The target is 6-phosphogluconolactonase from Bacteroidota.

Target sequence: MKITIGDTVEETLENTARYFVDTAVRNIDKKGSFSVALSGGSSPKKVYEILASKYAMALDWKKVHFFFGDERYVPQDHADSNYLMAKKTLFTPLAIHPSQVYAVDTSLEPAAAAAAYTQTIEKFFNGEKSALI

Starting minibinder: RRIVGAIVEFESDNGSLAVVINANETGDSPDPDIMPNIFPDDPNLELDSSILEPSRDGDKTTVEVRFDGEVYTIEFTEDAVRVYDEDGNLVEEQ

Predicted structure:
Amino acid sequence: MKITIGDTVEETLENTARYFVDTAVRNIDKKGSFSVALSGGSSPKKVYEILASKYAMALDWKKVHFFFGDERYVPQDHADSNYLMAKKTLFTPLAIHPSQVYAVDTSLEPAAAAAAYTQTIEKFFNGEKSALI
Amino acid sequence: RRIVGAIVEFESDNGSLAVVINANETGDSPDPDIMPNIFPDDPNLELDSSILEPSRDGDKTTVEVRFDGEVYTIEFTEDAVRVYDEDGNLVEEQ
Repeated sequence: MKITIGDTVEETLENTARYFVDTAVRNIDKKGSFSVALSGGSSPKKVYEILASKYAMALDWKKVHFFFGDERYVPQDHADSNYLMAKKTLFTPLAIHPSQVYAVDTSLEPAAAAAAYTQTIEKFFNGEKSALI
Repeated sequence: RRIVGAIVEFESDNGSLAVVINANETGDSPDPDIMPNIFPDDPNLELDSSILEPSRDGDKTTVEVRFDGEVYTIEFTEDAVRVYDEDGNLVEEQ
């Protein structure tokens, strides 16, 4: 367990982006891919902007798989969607392919959406393990 | 020195979690923006890890975190960041 302190909001955002990049590079070097669960909010948006600009060339973005740790129960094209925010600030600027993005199906009822998303996560990791064996 | 933000990193053999806490950008009061980042090597870590609802009492922000089946409490203030296990033991501090 480690704590990194920021003396400004901007320093904390930069520290977060650097942590993301360092973690991604280690995982890509070690196992050929990197999986991350994204969040909503104003701090994640600013971090994504830093990643897509300053760190656009810092790692092999084709090897990243994006999941969502939380999502609002709204359509994916809604202004409050975490998917839409990530698409505008991160995926489109980096030319992330849709096959790399595992969005929550918000057209389903909330409990069904959560269950389908759990199955999506499990299927991804089971497929990865099978390919490595 | 005034603490404005922190990254609290949790690691296990199954993956990692980073909790990002930032003070309010307006500076009127600490109102942390919680940003969980789960880097799973195992789907059970993704499914078993979450941030519980944060609370605030004056200038102290408390975030409960479930990571790899364990519960932790993060206390964030201008003077210190502290992490406690579910038994109330201090396990990390800055």

All structures and effects on binding described here are computed, not measured.

The first mutant is V4I. In the binder's first strand, V4 makes a backbone hydrogen bond with target G6 and lies against D7, T8 and V9. What follows for predicted binding is no net effect. Isoleucine keeps the same contacts, so its extra carbon apparently finds nothing useful to do. The starting design remains the current lead.

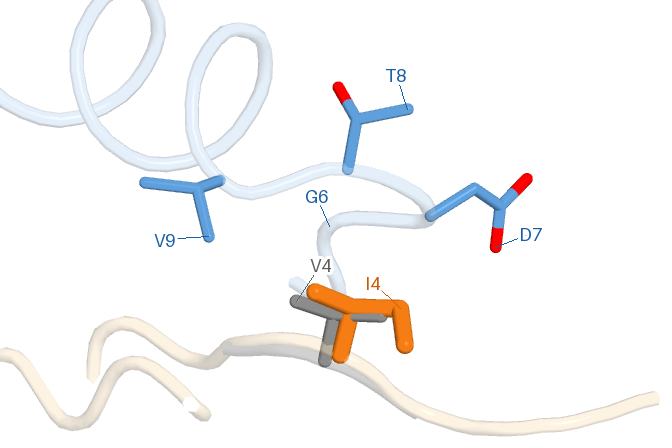
V4I beside target G6, D7, T8 and V9, with the old side chain gray, the new one orange and target residues blue. Here and below, any dashes link polar atoms that lie close in one sampled model; a bond that most other predictions lack is treated as absent in the text.

In R2G+E92A, the loop residue R2 only grazes target G6 and D7, while E92 in strand 8 rests on target M1 and I3. Should these changes be adopted, the target is expected to be held about equally tightly. A92 still reaches both partners and G2 still brushes D7, suggesting that neither long, charged side chain contributes much. Neither change is kept.

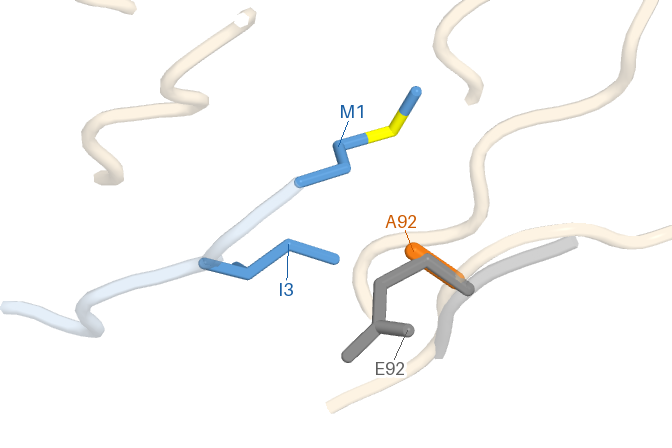
E92A with target M1 and I3.

F39Y adds a hydroxyl to a strand 3 ring that sits against target T23 and F34. The change probably leaves the binder gripping about as tightly, according to the prediction. Tyrosine contacts target S35, V36, A37, F67 and F125 instead, and binder R1 loses its salt bridge to target D7. Gains and losses may cancel, and F39 stays.

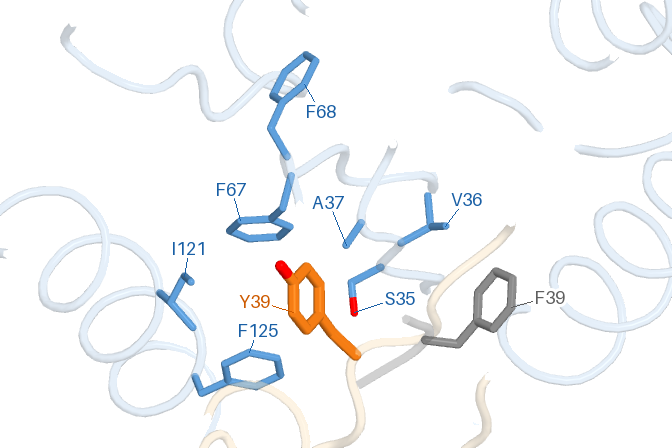
F39Y among target S35, V36, A37, F67 and F125.

The binder is next changed by I3F+I38W+V83Y. Its loop residue I3 touches target I5, I38 in strand 3 skims target S35, and V83 in strand 7 meets target M1. What follows for predicted binding is impairment, and the mutant is dropped. F3 and W38 find no new partners. Y83 adds target I3, but binder V91 and E92 lose M1. The larger ring may crowd the target's N-terminus, although any of the changes could be responsible.

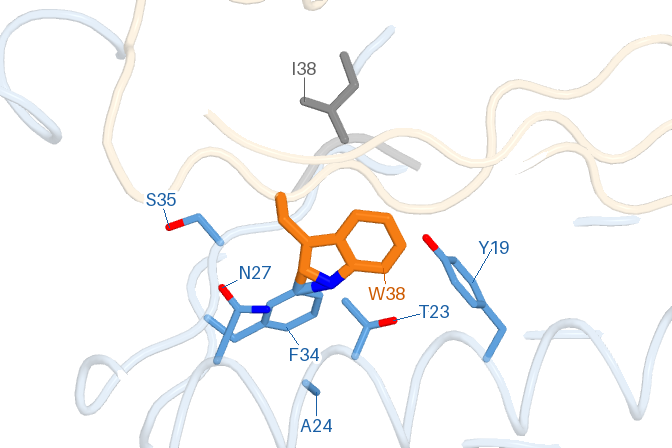
I38W near target Y19, T23, F34 and S35, with the old binder laid onto the new pose.

A6Q+I38W pairs that tryptophan with a change in strand 1, where A6 lightly touches target T4, I5 and T12. Should the pair be adopted, the target is predicted to be held more weakly. Q6 makes only glancing contacts, while W38 gains packing and a backbone hydrogen bond with target A37. These contacts do not explain the decline. The current lead stands.

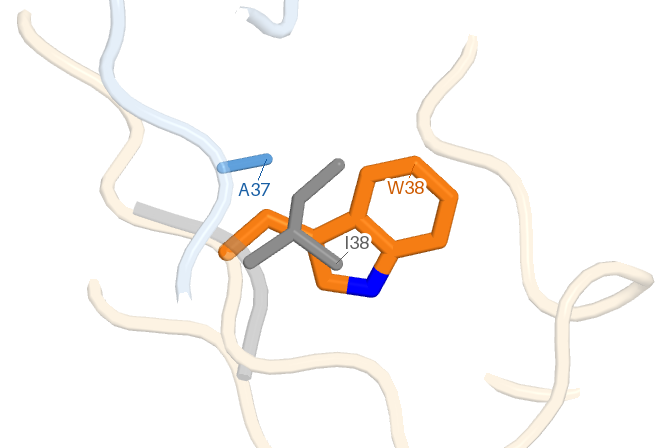
I38W beside target A37.

In R1Y+A6V+E93K, the original R1 lies on target I5 and forms a salt bridge with D7. A6 has its faint contacts, and E93 in strand 8 just reaches target I3. The set probably leaves the binder attached less tightly, as modelled, and is not kept. Y1 has no stable partner, V6 and K93 remain marginal, and binder V8 shifts from target I3 to M1. Both mutants that enlarge A6 fare worse, so space there may be limited, though neither isolates it.

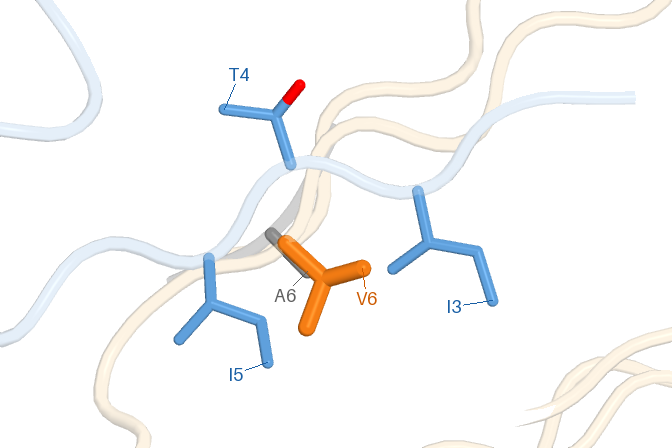
A6V with target I3, T4 and I5.

N37L replaces a polar strand 3 residue that scarcely reaches target A37. The computed consequence for binding is enhancement, and this mutant becomes the current lead. Leucine lightly contacts target T16, F20, V36 and A37. Elsewhere, binder F39 gains target F20, M35 gains target S43, and E25 gains target V9. A nonpolar side chain likely suits this largely hydrophobic patch better than an amide, which is costly to bury without hydrogen-bond partners.

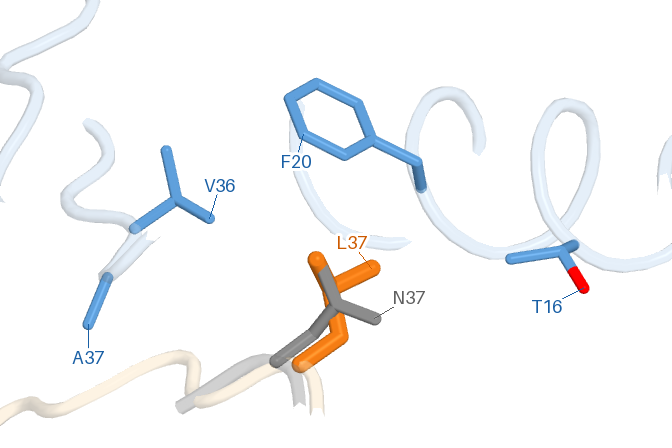
N37L among target T16, F20, V36 and A37.

Now consider D33A+M35I+V81L. In strand 3, D33 brushes target S42 and S43, and M35 lies along target S43, P44 and V47. V81 in strand 7 covers target I3 and I5. With these changes, the target is expected to be held more weakly. A33 loses S42, I35 loses V47, L81 loses I5, and binder N22 no longer hydrogen-bonds to target T12. The thinner interface may account for the result, but no one change can be blamed. All are discarded.

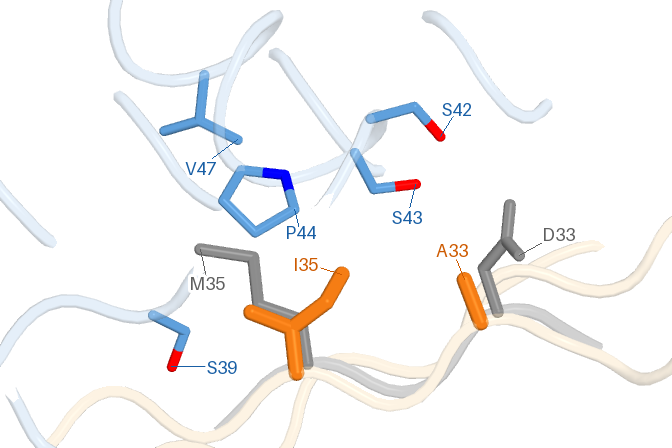
M35I and D33A near target S42, S43, P44 and V47.

V4H+I7Y+N22Y alters strands 1 and 2. V4 pairs with the backbone of target G6, and I7 pairs with target T4 while touching the helix residues N15 and T16. N22 contacts target V9 and hydrogen-bonds to T12. By prediction, the set leaves the binder holding the target far less tightly, and it is rejected. H4 loses target G6 and V9, Y7 leaves T16 and touches T4 and Y19, and Y22 trades T12 for L13. Binder E25 also approaches the like-charged target E10, while gaining a salt bridge to K46. The rings may be too bulky to fit alongside the target's strand and helix.

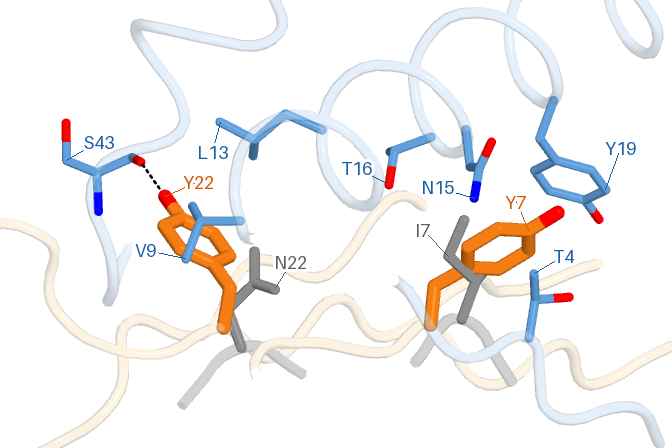
I7Y and N22Y with target T4, V9, L13, N15, T16 and Y19.

E93A trims a strand 8 glutamate that hardly meets target I3. No net effect on predicted binding follows. Alanine has the same faint contact, as one would expect of a peripheral position. The current lead is unchanged.

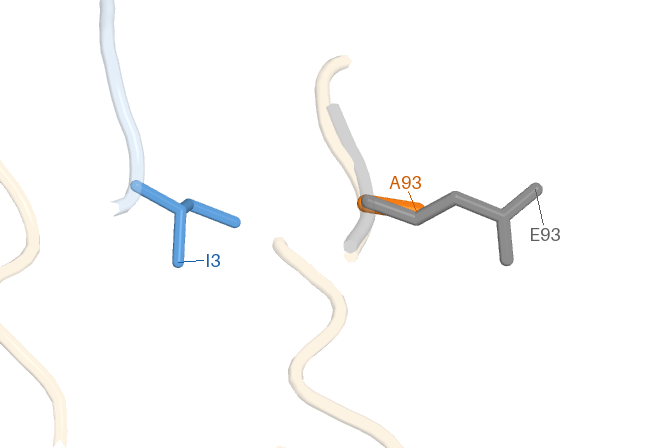
E93A beside target I3.

In E46L+V83I+Q94N, the binder's helix residue E46 lies against target A37, F67 and I121. V83 touches target M1, and Q94 in strand 8 contacts target I3 and I5, hydrogen-bonding to the I3 backbone. Should the set be adopted, the target is predicted to be held more tightly. L46 keeps F67 and I121, I83 adds target I3, and N94 preserves the glutamine's interactions. Removing a charge from a hydrophobic surface plausibly helps, as may the fuller packing at position 83, but the effects cannot be separated. All three enter the current lead.

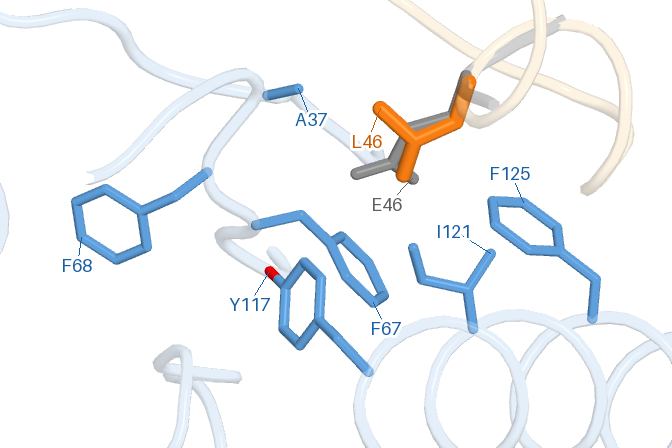
E46L among target A37, F67, I121 and F125.

S16V+V91D affects S16 in strand 2, which grazes target Y19, and V91 in strand 8, which rests on target M1. The pair probably leaves modelled binding just as tight. Both new residues retain those contacts, and binder E9 gains a hydrogen bond to Y19. Position 91 may be exposed enough to tolerate a charge. Neither change is carried forward.

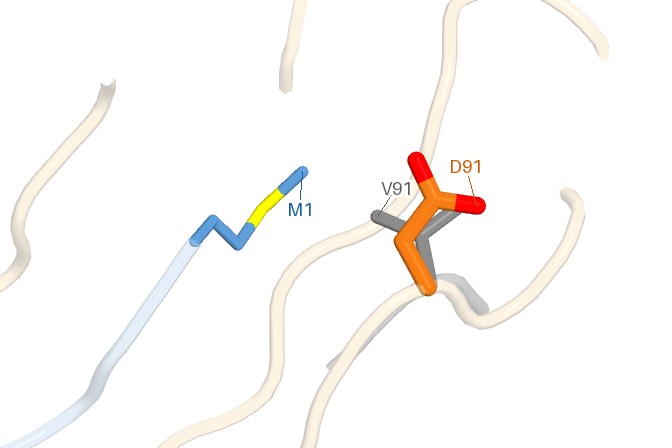
V91D next to target M1.

The binder is then changed by I7W+P40H. I7 sits against target N15 and T16, and P40 in strand 3 against target S35 and F125. What follows for predicted binding is severe impairment, so the current lead stays. W7 keeps its backbone bond to target T4 but loses T16, while H40 adds target V36 and F67. Binder V4 loses its bond to target G6, and D42 its salt bridge to target K129. As with tyrosine, an aromatic ring at position 7 may distort the fit, although losing the rigid proline could also matter.

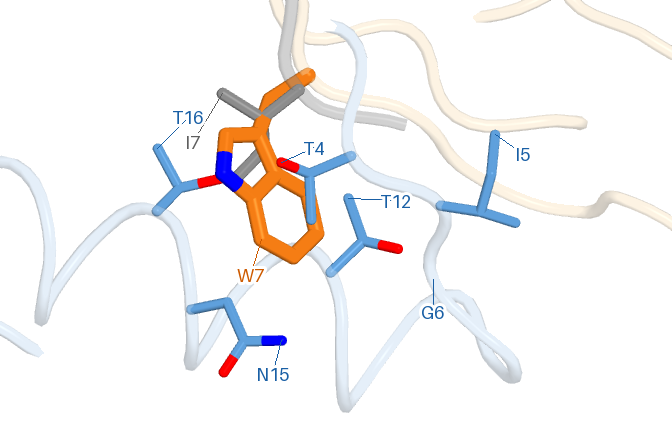
I7W with target T4, G6, N15 and T16.

I7L+M35S replaces the same isoleucine with its isomer and shortens the methionine that spans target S43, P44 and V47. With both in place, the target is expected to be held more tightly, and this mutant becomes the current lead. L7 retains target T4, N15 and T16 and adds Y19, which also gains hydrogen bonds from binder E11 and S16. Binder S35 touches only P44, but neighbouring L37 now reaches target L38. Leucine may fit the helix face without a ring's bulk, and serine may let strand 3 settle. Neither is tested alone.

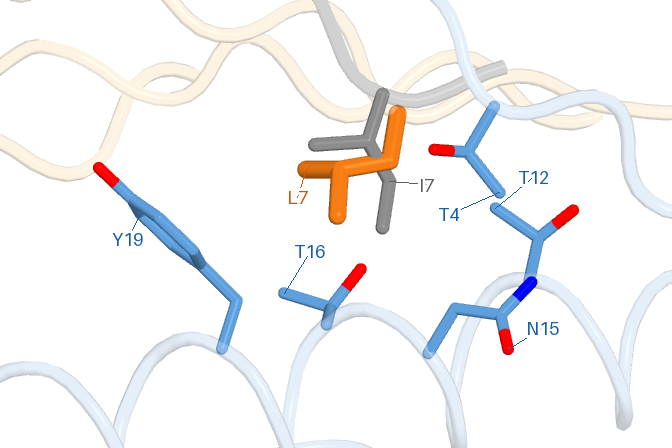
I7L with target T4, N15, T16 and Y19.

In N22I+P30V+E64R, N22 contacts target V9 and T12 and now hydrogen-bonds to target S43. Neither P30, in a loop, nor E64, in strand 5, has a lasting contact. The prediction is that these changes leave the grip about the same, and they are set aside. I22 keeps the packing without the hydrogen bond, suggesting that the bond is dispensable. V30 and R64 stay off the interface.

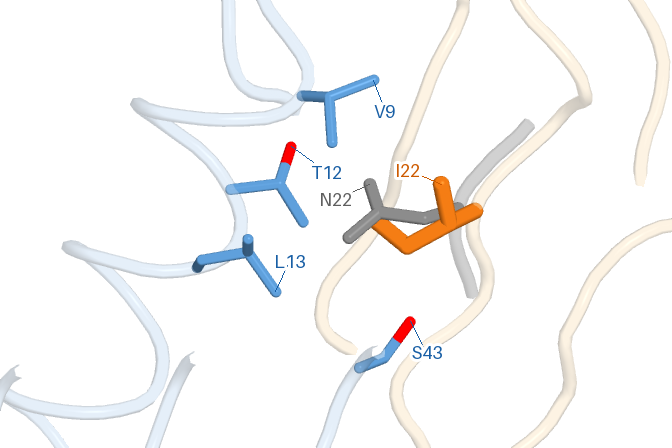
N22I near target V9, T12, L13 and S43.

With E11F+F39I, the binder exchanges a strand 1 glutamate that hydrogen-bonds to target Y19 and a ring nestled among target Y19, F20, T23, F34 and V36. The computed result is impaired binding, and the pair is dropped. F11 touches target M1 instead, I39 misses F20 and V36, and binder L37 and I38 also lose packing. Isoleucine probably fills this hydrophobic site less well than a ring, though the lost hydrogen bond may contribute.

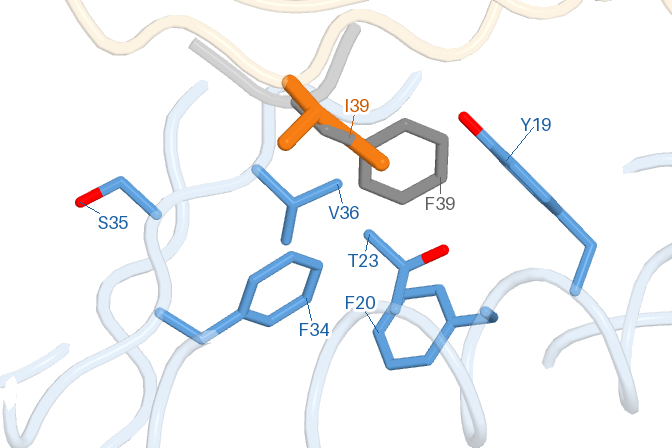
F39I among target Y19, F20, T23, F34 and V36.

I3V+S35T alters binder I3, which touches target I5, and binder S35, which touches target P44. Should they be adopted, the target is predicted to be held about equally tightly. Both contacts survive. Binder R1 gains target I5, while L7, P36 and L37 each give up some packing. These conservative changes seem to be tolerated, but they are not kept.

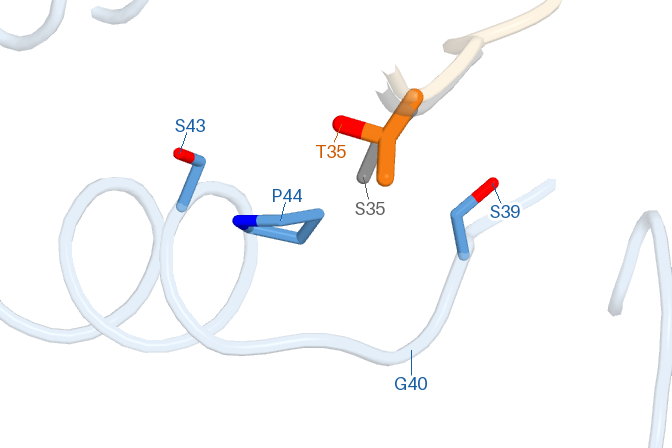
S35T near target S39, G40, S43 and P44.

The best design overall carries I7L+M35S+N37L+E46L+V83I+Q94N. It is predicted to bind far better than the starting design, and its interface is modelled with confidence.

Final sequence: RRIVGALVEFESDNGSLAVVINANETGDSPDPDISPLIFPDDPNLLLDSSILEPSRDGDKTTVEVRFDGEVYTIEFTEDAVRIYDEDGNLVEEN

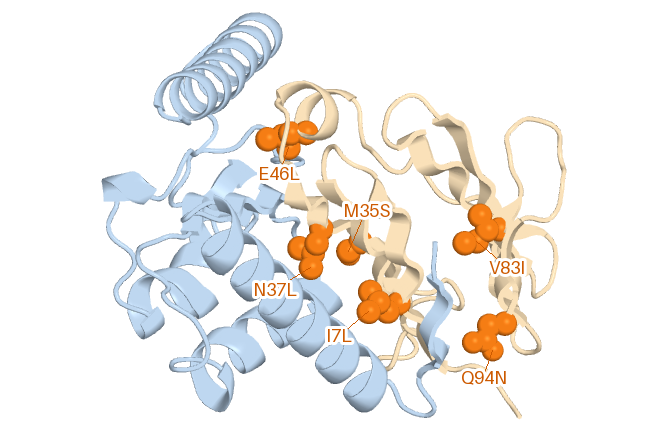
The final complex, with the target pale blue, the binder pale orange and side chains that differ from the start shown as orange spheres.

The predictions favor a binder that pairs with two target strands and packs fitted, mostly nonpolar side chains around them. Binder G5, L7 and E9 bond to the backbone of target G6, T4 and K2, while binder I38 pairs with target A37. Leucine at binder position 37 has the clearest support, because it improves predicted binding on its own. Evidence from combined changes favors leucine at 7 against the target helix, an aromatic ring at 39, and leucine at 46 against target F67 and I121. It also supports a small polar residue at 35, and isoleucine at 83 with asparagine at 94 around the target's N-terminal residues. Polar contacts complete the interface, with binder E11 and S16 bonding to target Y19, and binder D41 and D42 meeting target K31 and K129.

The predictions most strongly disfavor mutants with an aromatic ring at binder position 7. Mutants with a larger residue at 6, tryptophan at 38 or isoleucine at 39 also fare worse, though each carries other changes too. The changes tried at 2, 30, 64 and 91 to 93 bring no predicted gain. This target appears to reward side chains that match the shape of its hydrophobic patches more than it rewards added bulk.